Target, a Uma2 family endonuclease from Micromonospora: MTAALHDEFPPPGEWTTDDLDRLPDDGRRRPELLDGNLLMSPSPTRLHQSIAGRLMAALEETCPADLDVTQGVEVRISRRRSFIPDLLVAELDASVRNPSQYRANEVLLVVEIVSEGSRSIDRVLKPALYAEADIPYFWRIETEAGIVVHAHKLDPVKQVYVEQARMTDGILLPEPWEMDIPLARITPRSR

Starting binder, a nanobody: QVQLVESGGGPVEAGGSLRLSCAASGRTSDIILMAWFRQAPGKEREFLSVLLLSTDATSIADSVKGRFTMSRDPAKITVYLQMNGLKPEDTAVYYCAAVSARNLGILGGSDDDFDWGQGTQVTVSS

Co-folded model of the target and the binder:
Amino acid sequence: MTAALHDEFPPPGEWTTDDLDRLPDDGRRRPELLDGNLLMSPSPTRLHQSIAGRLMAALEETCPADLDVTQGVEVRISRRRSFIPDLLVAELDASVRNPSQYRANEVLLVVEIVSEGSRSIDRVLKPALYAEADIPYFWRIETEAGIVVHAHKLDPVKQVYVEQARMTDGILLPEPWEMDIPLARITPRSR
Amino acid sequence: QVQLVESGGGPVEAGGSLRLSCAASGRTSDIILMAWFRQAPGKEREFLSVLLLSTDATSIADSVKGRFTMSRDPAKITVYLQMNGLKPEDTAVYYCAAVSARNLGILGGSDDDFDWGQGTQVTVSS
């Protein structure tokens, strides 16, 4: 829950990444930026965080030497557009600089883990904007009725994602690198 | 406030086409995206499409992909939903929604907080 905004902040529609950088580091989750407007997300659930951590570990096990897996790091698309995917895979050369944000052209894959009750617009708008930024791969992980992974590849001519697979038993894909991750690996203990 | 007026609904034969319009007026400078929803009797409101006004980027729900297309008039805040290959199950009230910065601010929001039109009825006969 956020306290009332200070009058020194820009009006809605006029936020930039410089304004994001000026926000105090008070331990709150950093907002995302959509074309000058702040997007606030609810705090993630235990289920969400458990899936993210398990997936991070699974991807790390086979990640190619020229790539890097990380989580919760900003992807800065423009001065007015910035998102924080749950996980991302980036060029290792970008990661060795130890950045606090990546440029979109340094990112190979973004993963969004969708919580129960997420707005339908949120499920469809972000993928469209990642595709516009030419990010080659996008995964959406649904959690409401069991774990379902929707893996997408960019059609770079049309700038849209094409679903390559809908997977309920495991992540079995030839790209972005060859993967065979049973969904049991990323499924938290039941509670 | 923002006022939204849908038009273009009505009866149509299965296989036919309709083009819905939604014109926004009032405080339109705060609108960041516009969306189409529909609601059939006894069912929950169903998301159909969204358009981001800054870039014209659009997204379409899988249930109507390939049949429905969203666009806008670049000269004004008016969006369209082109509906082709209509089926009896497309019978519903179609709603336009506008999402403003205040709906996406730090205080959060929900779909109920959007600015909604009154809806336009589409009835597809077999």

The target site combines a strand region (Leu34, Asn37 to Leu39), a largely hydrophobic helix (Ser120 to Glu132) and loops bearing Pro12, Asp35, Met40 and Arg119. Numbering is sequential along each chain, not an antibody scheme. All structures and binding changes here are computed, not measured in the lab.

## Design 1: A101R

Is binding predicted to rise after A101R?

Result: No, it is predicted to fall. Ala101 in CDR3 only grazes target Asn37. With arginine, the complex cannot be placed reliably, so contacts offer no explanation. The starting design remains the current lead.

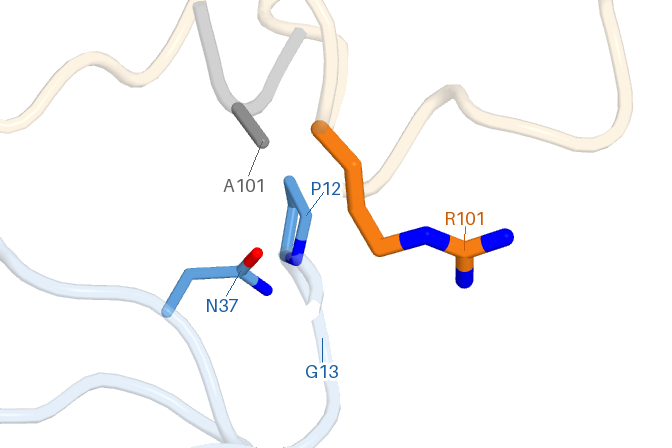
A101R near target Pro12, Gly13 and Asn37, with the old side chain gray, the new one orange and target residues blue. The close-ups each come from a single predicted structure, whose polar contacts are dashed; some don't hold up in repeat predictions, and the text doesn't count them.

## Design 2: I32V/L104I

Would you expect I32V/L104I to bind less well than the current lead?

Result: No, comparable binding is expected. In CDR1, Ile32 rests against target Asn37, while the shorter valine only brushes it and Leu34. In CDR3, isoleucine keeps Leu104's contact with target Leu39. These conservative swaps seem tolerated, but neither is kept.

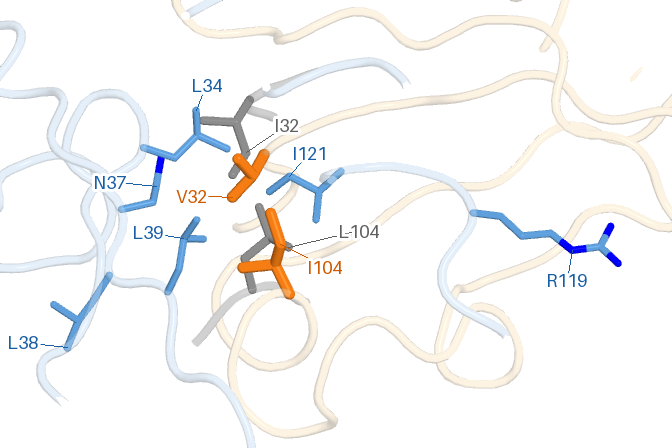
I32V/L104I beside target Leu34, Asn37 and Leu39.

## Design 3: L52V/D111E

How would you characterise the effect of L52V/D111E?

Result: Neutral, with predicted binding about the same. Shortening Leu52 in CDR2 gives up packing against target Leu129 for a faint touch on Leu125. In CDR3, Glu111 preserves both aspartate's charge and its contact with target Arg119. The current lead stands.

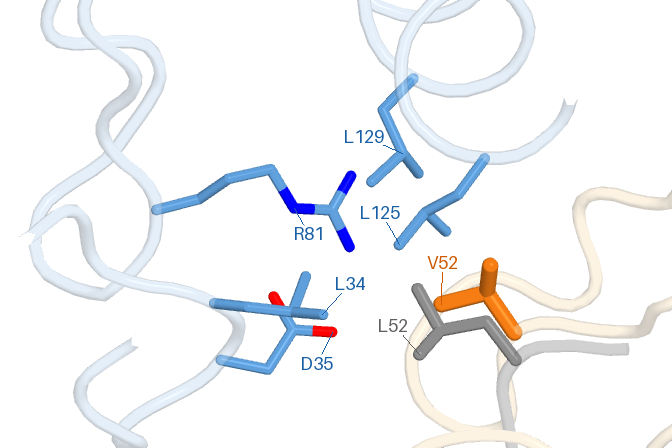
L52V near target Leu125 and Leu129.

## Design 4: A57L/A101R

Does predicted binding rise after A57L/A101R?

Result: Yes, it rises, and both swaps enter the current lead. In CDR2, Ala57 hardly reaches target Glu132, whereas leucine lies against Ala128 and Leu129 on the helix. Binder Arg101 now meets target Pro12 and Gly13 and hydrogen-bonds to Asn37, although binder Asp111 loses target Arg119.

Since A101R alone fares worse, Leu57 plausibly supplies a hydrophobic foothold that lets the arginine settle.

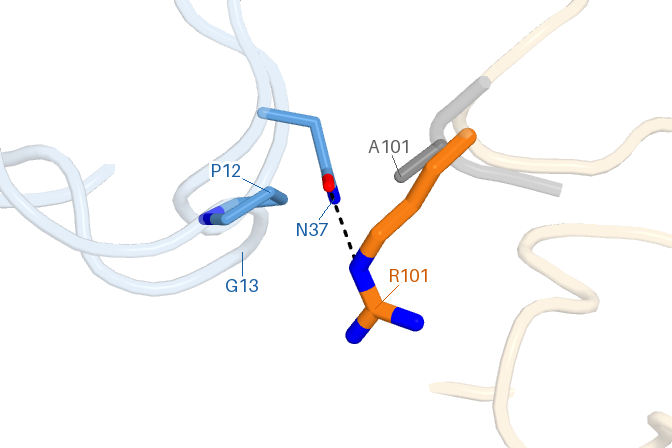
A101R beside target Pro12, Gly13 and Asn37.

## Design 5: A35L

Would you anticipate weaker binding with A35L?

Result: No, better binding is predicted, and the swap is carried forward. Ala35 in CDR1 skims target Ile121, yet leucine has no lasting target contact. Binder Leu57 does gain contact with target Glu132. The benefit may be indirect, as the contacts at position 35 do not explain it.

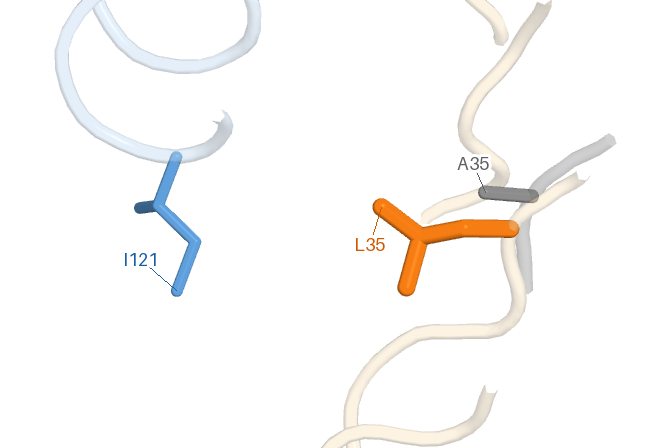
A35L near target Ile121.

## Design 6: L57I/L104F

What effect does L57I/L104F have on binding?

Result: Strongly unfavourable, with a large predicted loss. Binder Ile57 keeps target Glu132 but loses Leu129. Binder Phe104 spreads across target Leu34 and Asn37 to Leu39, without Leu104's backbone hydrogen bond to target Met40. Binder Ser59 also gains a hydrogen bond to target Val124.

The added contacts apparently cannot replace those lost, though neither swap can be blamed alone. Both are dropped.

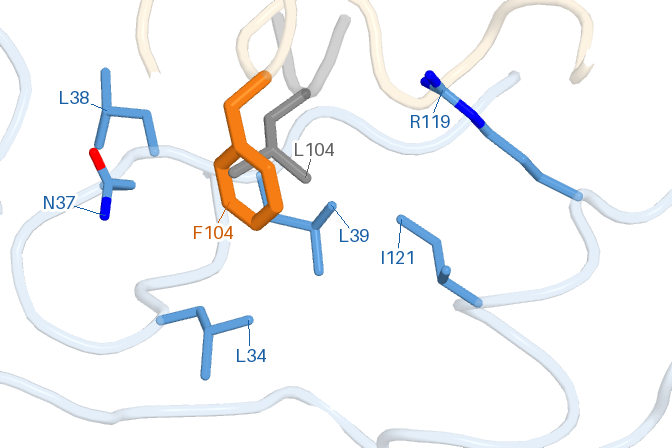
L104F beside target Leu34, Asn37, Leu38 and Leu39.

## Design 7: I32L

Does binding rise after I32L?

Result: No, predicted binding falls, so Ile32 stays. Either side chain sits against target Asn37. Elsewhere, binder Leu57 gains target Ala128, but the backbone bond from binder Leu104 to target Met40 disappears. Altered branching in CDR1 may disturb how CDR3 lies.

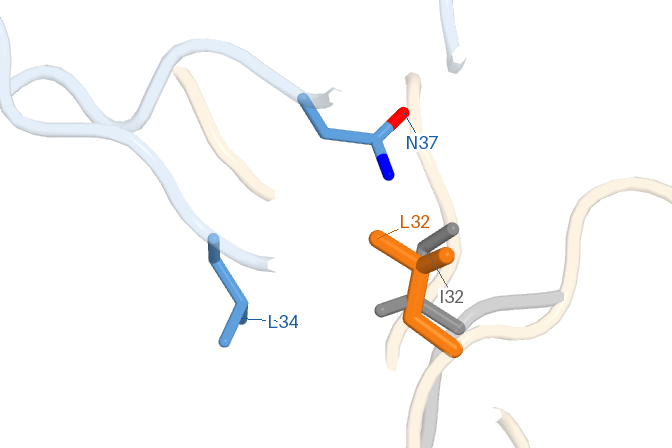
I32L next to target Leu34 and Asn37.

## Design 8: G109T

Would you expect G109T to bind less well than the current lead?

Result: No, similar binding is expected. Glycine and threonine at this CDR3 position both make only glancing contact with target Gly117 and Arg119, suggesting that the added side chain finds little to hold. The swap is not kept.

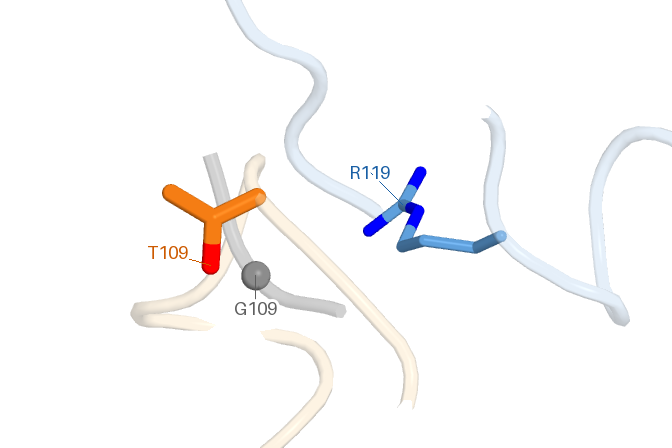
G109T near target Arg119.

## Design 9: L104G/G105Y

How would you describe the effect of L104G/G105Y?

Result: Favourable, as predicted binding improves, making this the current lead. Binder position 104 gives up its backbone bond to target Met40. Next door, Tyr105 covers target Leu38 and Met40, which glycine scarcely reached. Binder Ile106 gains contact with target Asn37 and a backbone hydrogen bond to Leu38, while binder Ile32 picks up target Leu34.

An aromatic ring suits these hydrophobic side chains, and glycine may free CDR3 to align with the strand. The credit belongs to the pair.

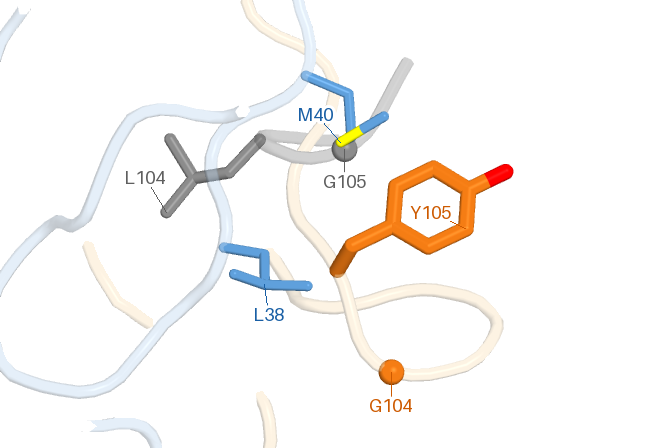
L104G/G105Y at target Leu38 and Met40, with the old binder laid onto the new pose.

## Design 10: L57I/G108D

Is binding predicted to rise after L57I/G108D?

Result: No, the prediction stays about flat, and neither swap is kept. In CDR3, Asp108 retains glycine's backbone bond to target Met40 and adds hydrogen bonds to the backbone of Arg119, Ser120 and Ile121. However, it approaches the like charge of target Asp122.

Binder Ile57 trades target Leu129 for Glu132, binder Leu52 takes up Leu129, and binder Ile32 loses target Leu34. Gains and costs may cancel.

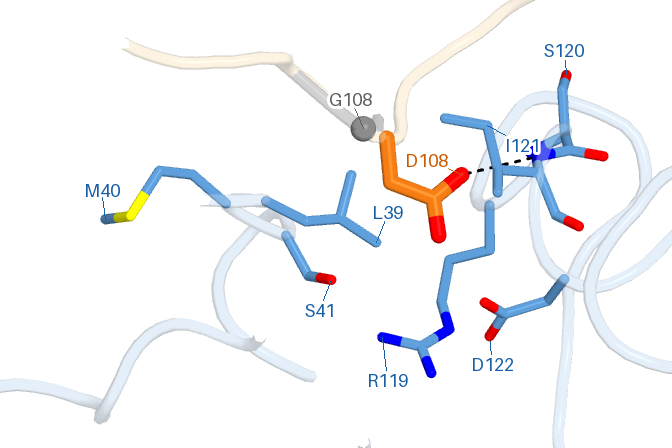
G108D among target Met40, Arg119, Ser120, Ile121 and Asp122.

## Design 11: L107F/D111I

Would you anticipate weaker binding with L107F/D111I?

Result: No, comparable binding is predicted. In CDR3, Leu107 has only faint contacts, while phenylalanine lies along target Met40, Ser41 and Pro42. Binder Ile111, being nonpolar, forfeits aspartate's hydrogen bonds to target Ser120 and also leaves Arg119. New packing may offset lost polar contacts. The current lead is unchanged.

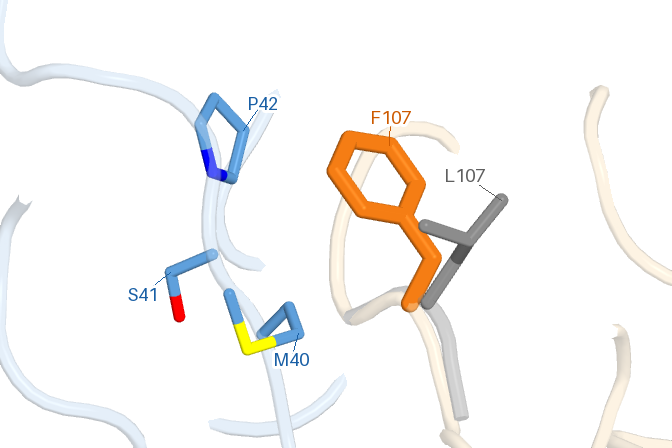
L107F beside target Met40, Ser41 and Pro42.

## Design 12: R101P/I106M

What does R101P/I106M do to binding?

Result: Predicted binding suffers, and both swaps are discarded. Binder Pro101 only grazes target Pro12 and Asn37, losing arginine's hydrogen bond. Binder Met106 touches target Met40 but lacks Ile106's backbone bonds to target Leu38 and Met40. Either swap could loosen CDR3's hold on the strand.

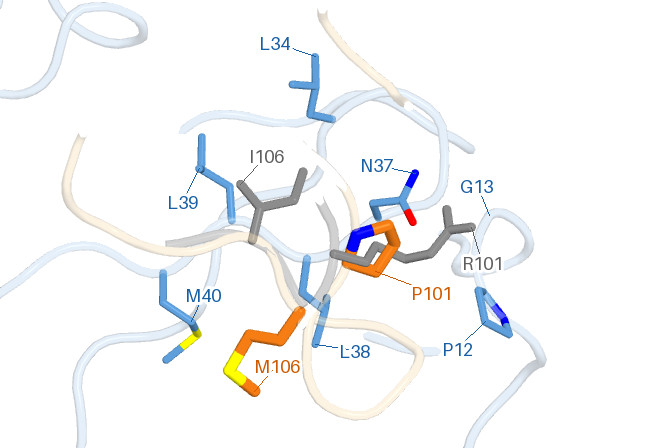
R101P/I106M near target Pro12, Asn37, Leu38 and Met40.

## Design 13: L35I/R101Y

Does binding rise after L35I/R101Y?

Result: No, predicted binding falls sharply, and the current lead stands. Binder position 35 has little target contact with either residue. Binder Tyr101 keeps target Pro12 but loses both packing and hydrogen bonding with Asn37. That is the more visible cost, though an indirect effect of Ile35 remains possible.

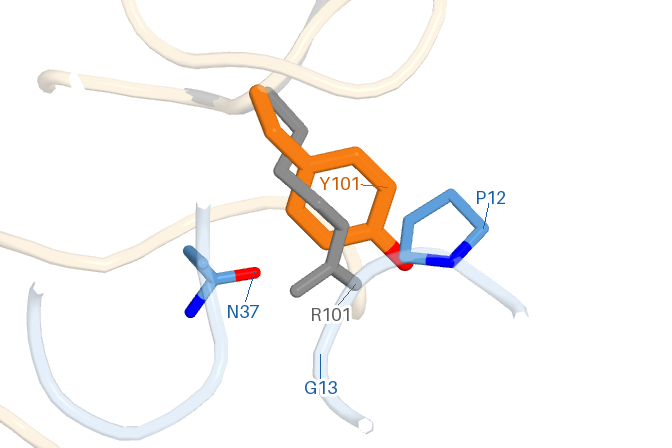
R101Y near target Pro12, Gly13 and Asn37.

## Design 14: L57V/R101Y

Would you expect L57V/R101Y to bind less well than the current lead?

Result: Yes, far weaker binding is expected, so neither swap is kept. Binder Val57 still reaches target Leu129, but Tyr101 again misses target Asn37, and binder Ile32 loses target Leu34. Two large losses sharing R101Y cast suspicion on tyrosine, although it is never tested alone.

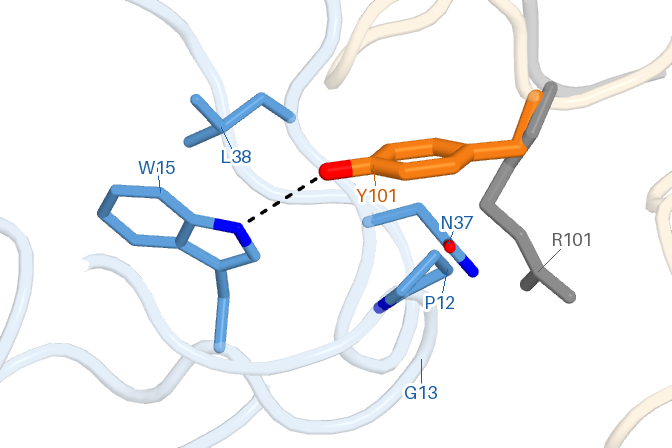
R101Y among target Pro12, Trp15, Asn37 and Leu38.

## Design 15: L57N/R101Q

How would you characterise the effect of L57N/R101Q?

Result: Unfavourable, as predicted binding weakens, and both swaps are dropped. Binder Asn57 exchanges packing against target Leu129 for a hydrogen bond to Glu132. Binder Gln101 still touches target Asn37 but loses the hydrogen bond and the Pro12 contact. Lower hydrophobicity at 57 and shorter reach at 101 could both contribute.

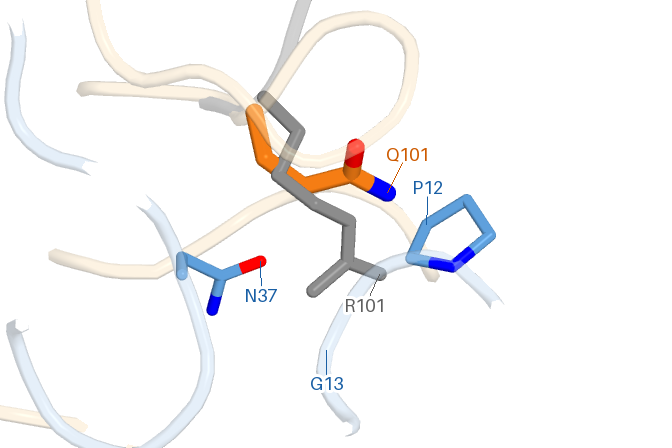
R101Q near target Pro12, Gly13 and Asn37.

## What this target wants

The best overall is design 9, carrying A35L/A57L/A101R/L104G/G105Y. It has a confidently modelled interface and is predicted to bind far better than the start.

Its sequence: QVQLVESGGGPVEAGGSLRLSCAASGRTSDIILMLWFRQAPGKEREFLSVLLLSTDLTSIADSVKGRFTMSRDPAKITVYLQMNGLKPEDTAVYYCAAVSRRNGYILGGSDDDFDWGQGTQVTVSS

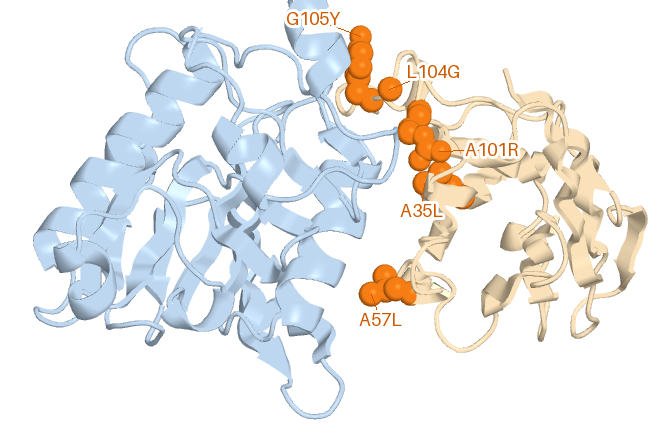
The whole final complex, target pale blue and binder pale orange, with side chains that differ from the start as orange spheres.

The predictions favour a CDR3 whose backbone pairs with target Leu38 and Met40, here through binder Ile106 and Gly108. They favour flexible Gly104 together with aromatic Tyr105, and a long hydrogen-bond donor, Arg101, spanning target Pro12 and Asn37. That arginine is favoured alongside binder Leu57, but not alone.

Along the target helix, they favour hydrophobic side chains: binder Leu33, Phe47 and Leu57 meet target Leu125, Val124 and Leu129, respectively. Binder Leu35 seems to help indirectly, and Ile32 covers target Leu34 and Asn37. Binder Ser54 and Asp111 add hydrogen bonds to target Asp35 and Ser120, though Asp111 appears replaceable.

The predictions argue against leucine at binder position 32, and against combinations that replace Arg101 or put phenylalanine at 104. Extra contacts alone do not ensure better predicted binding, especially when backbone pairing with the target is lost.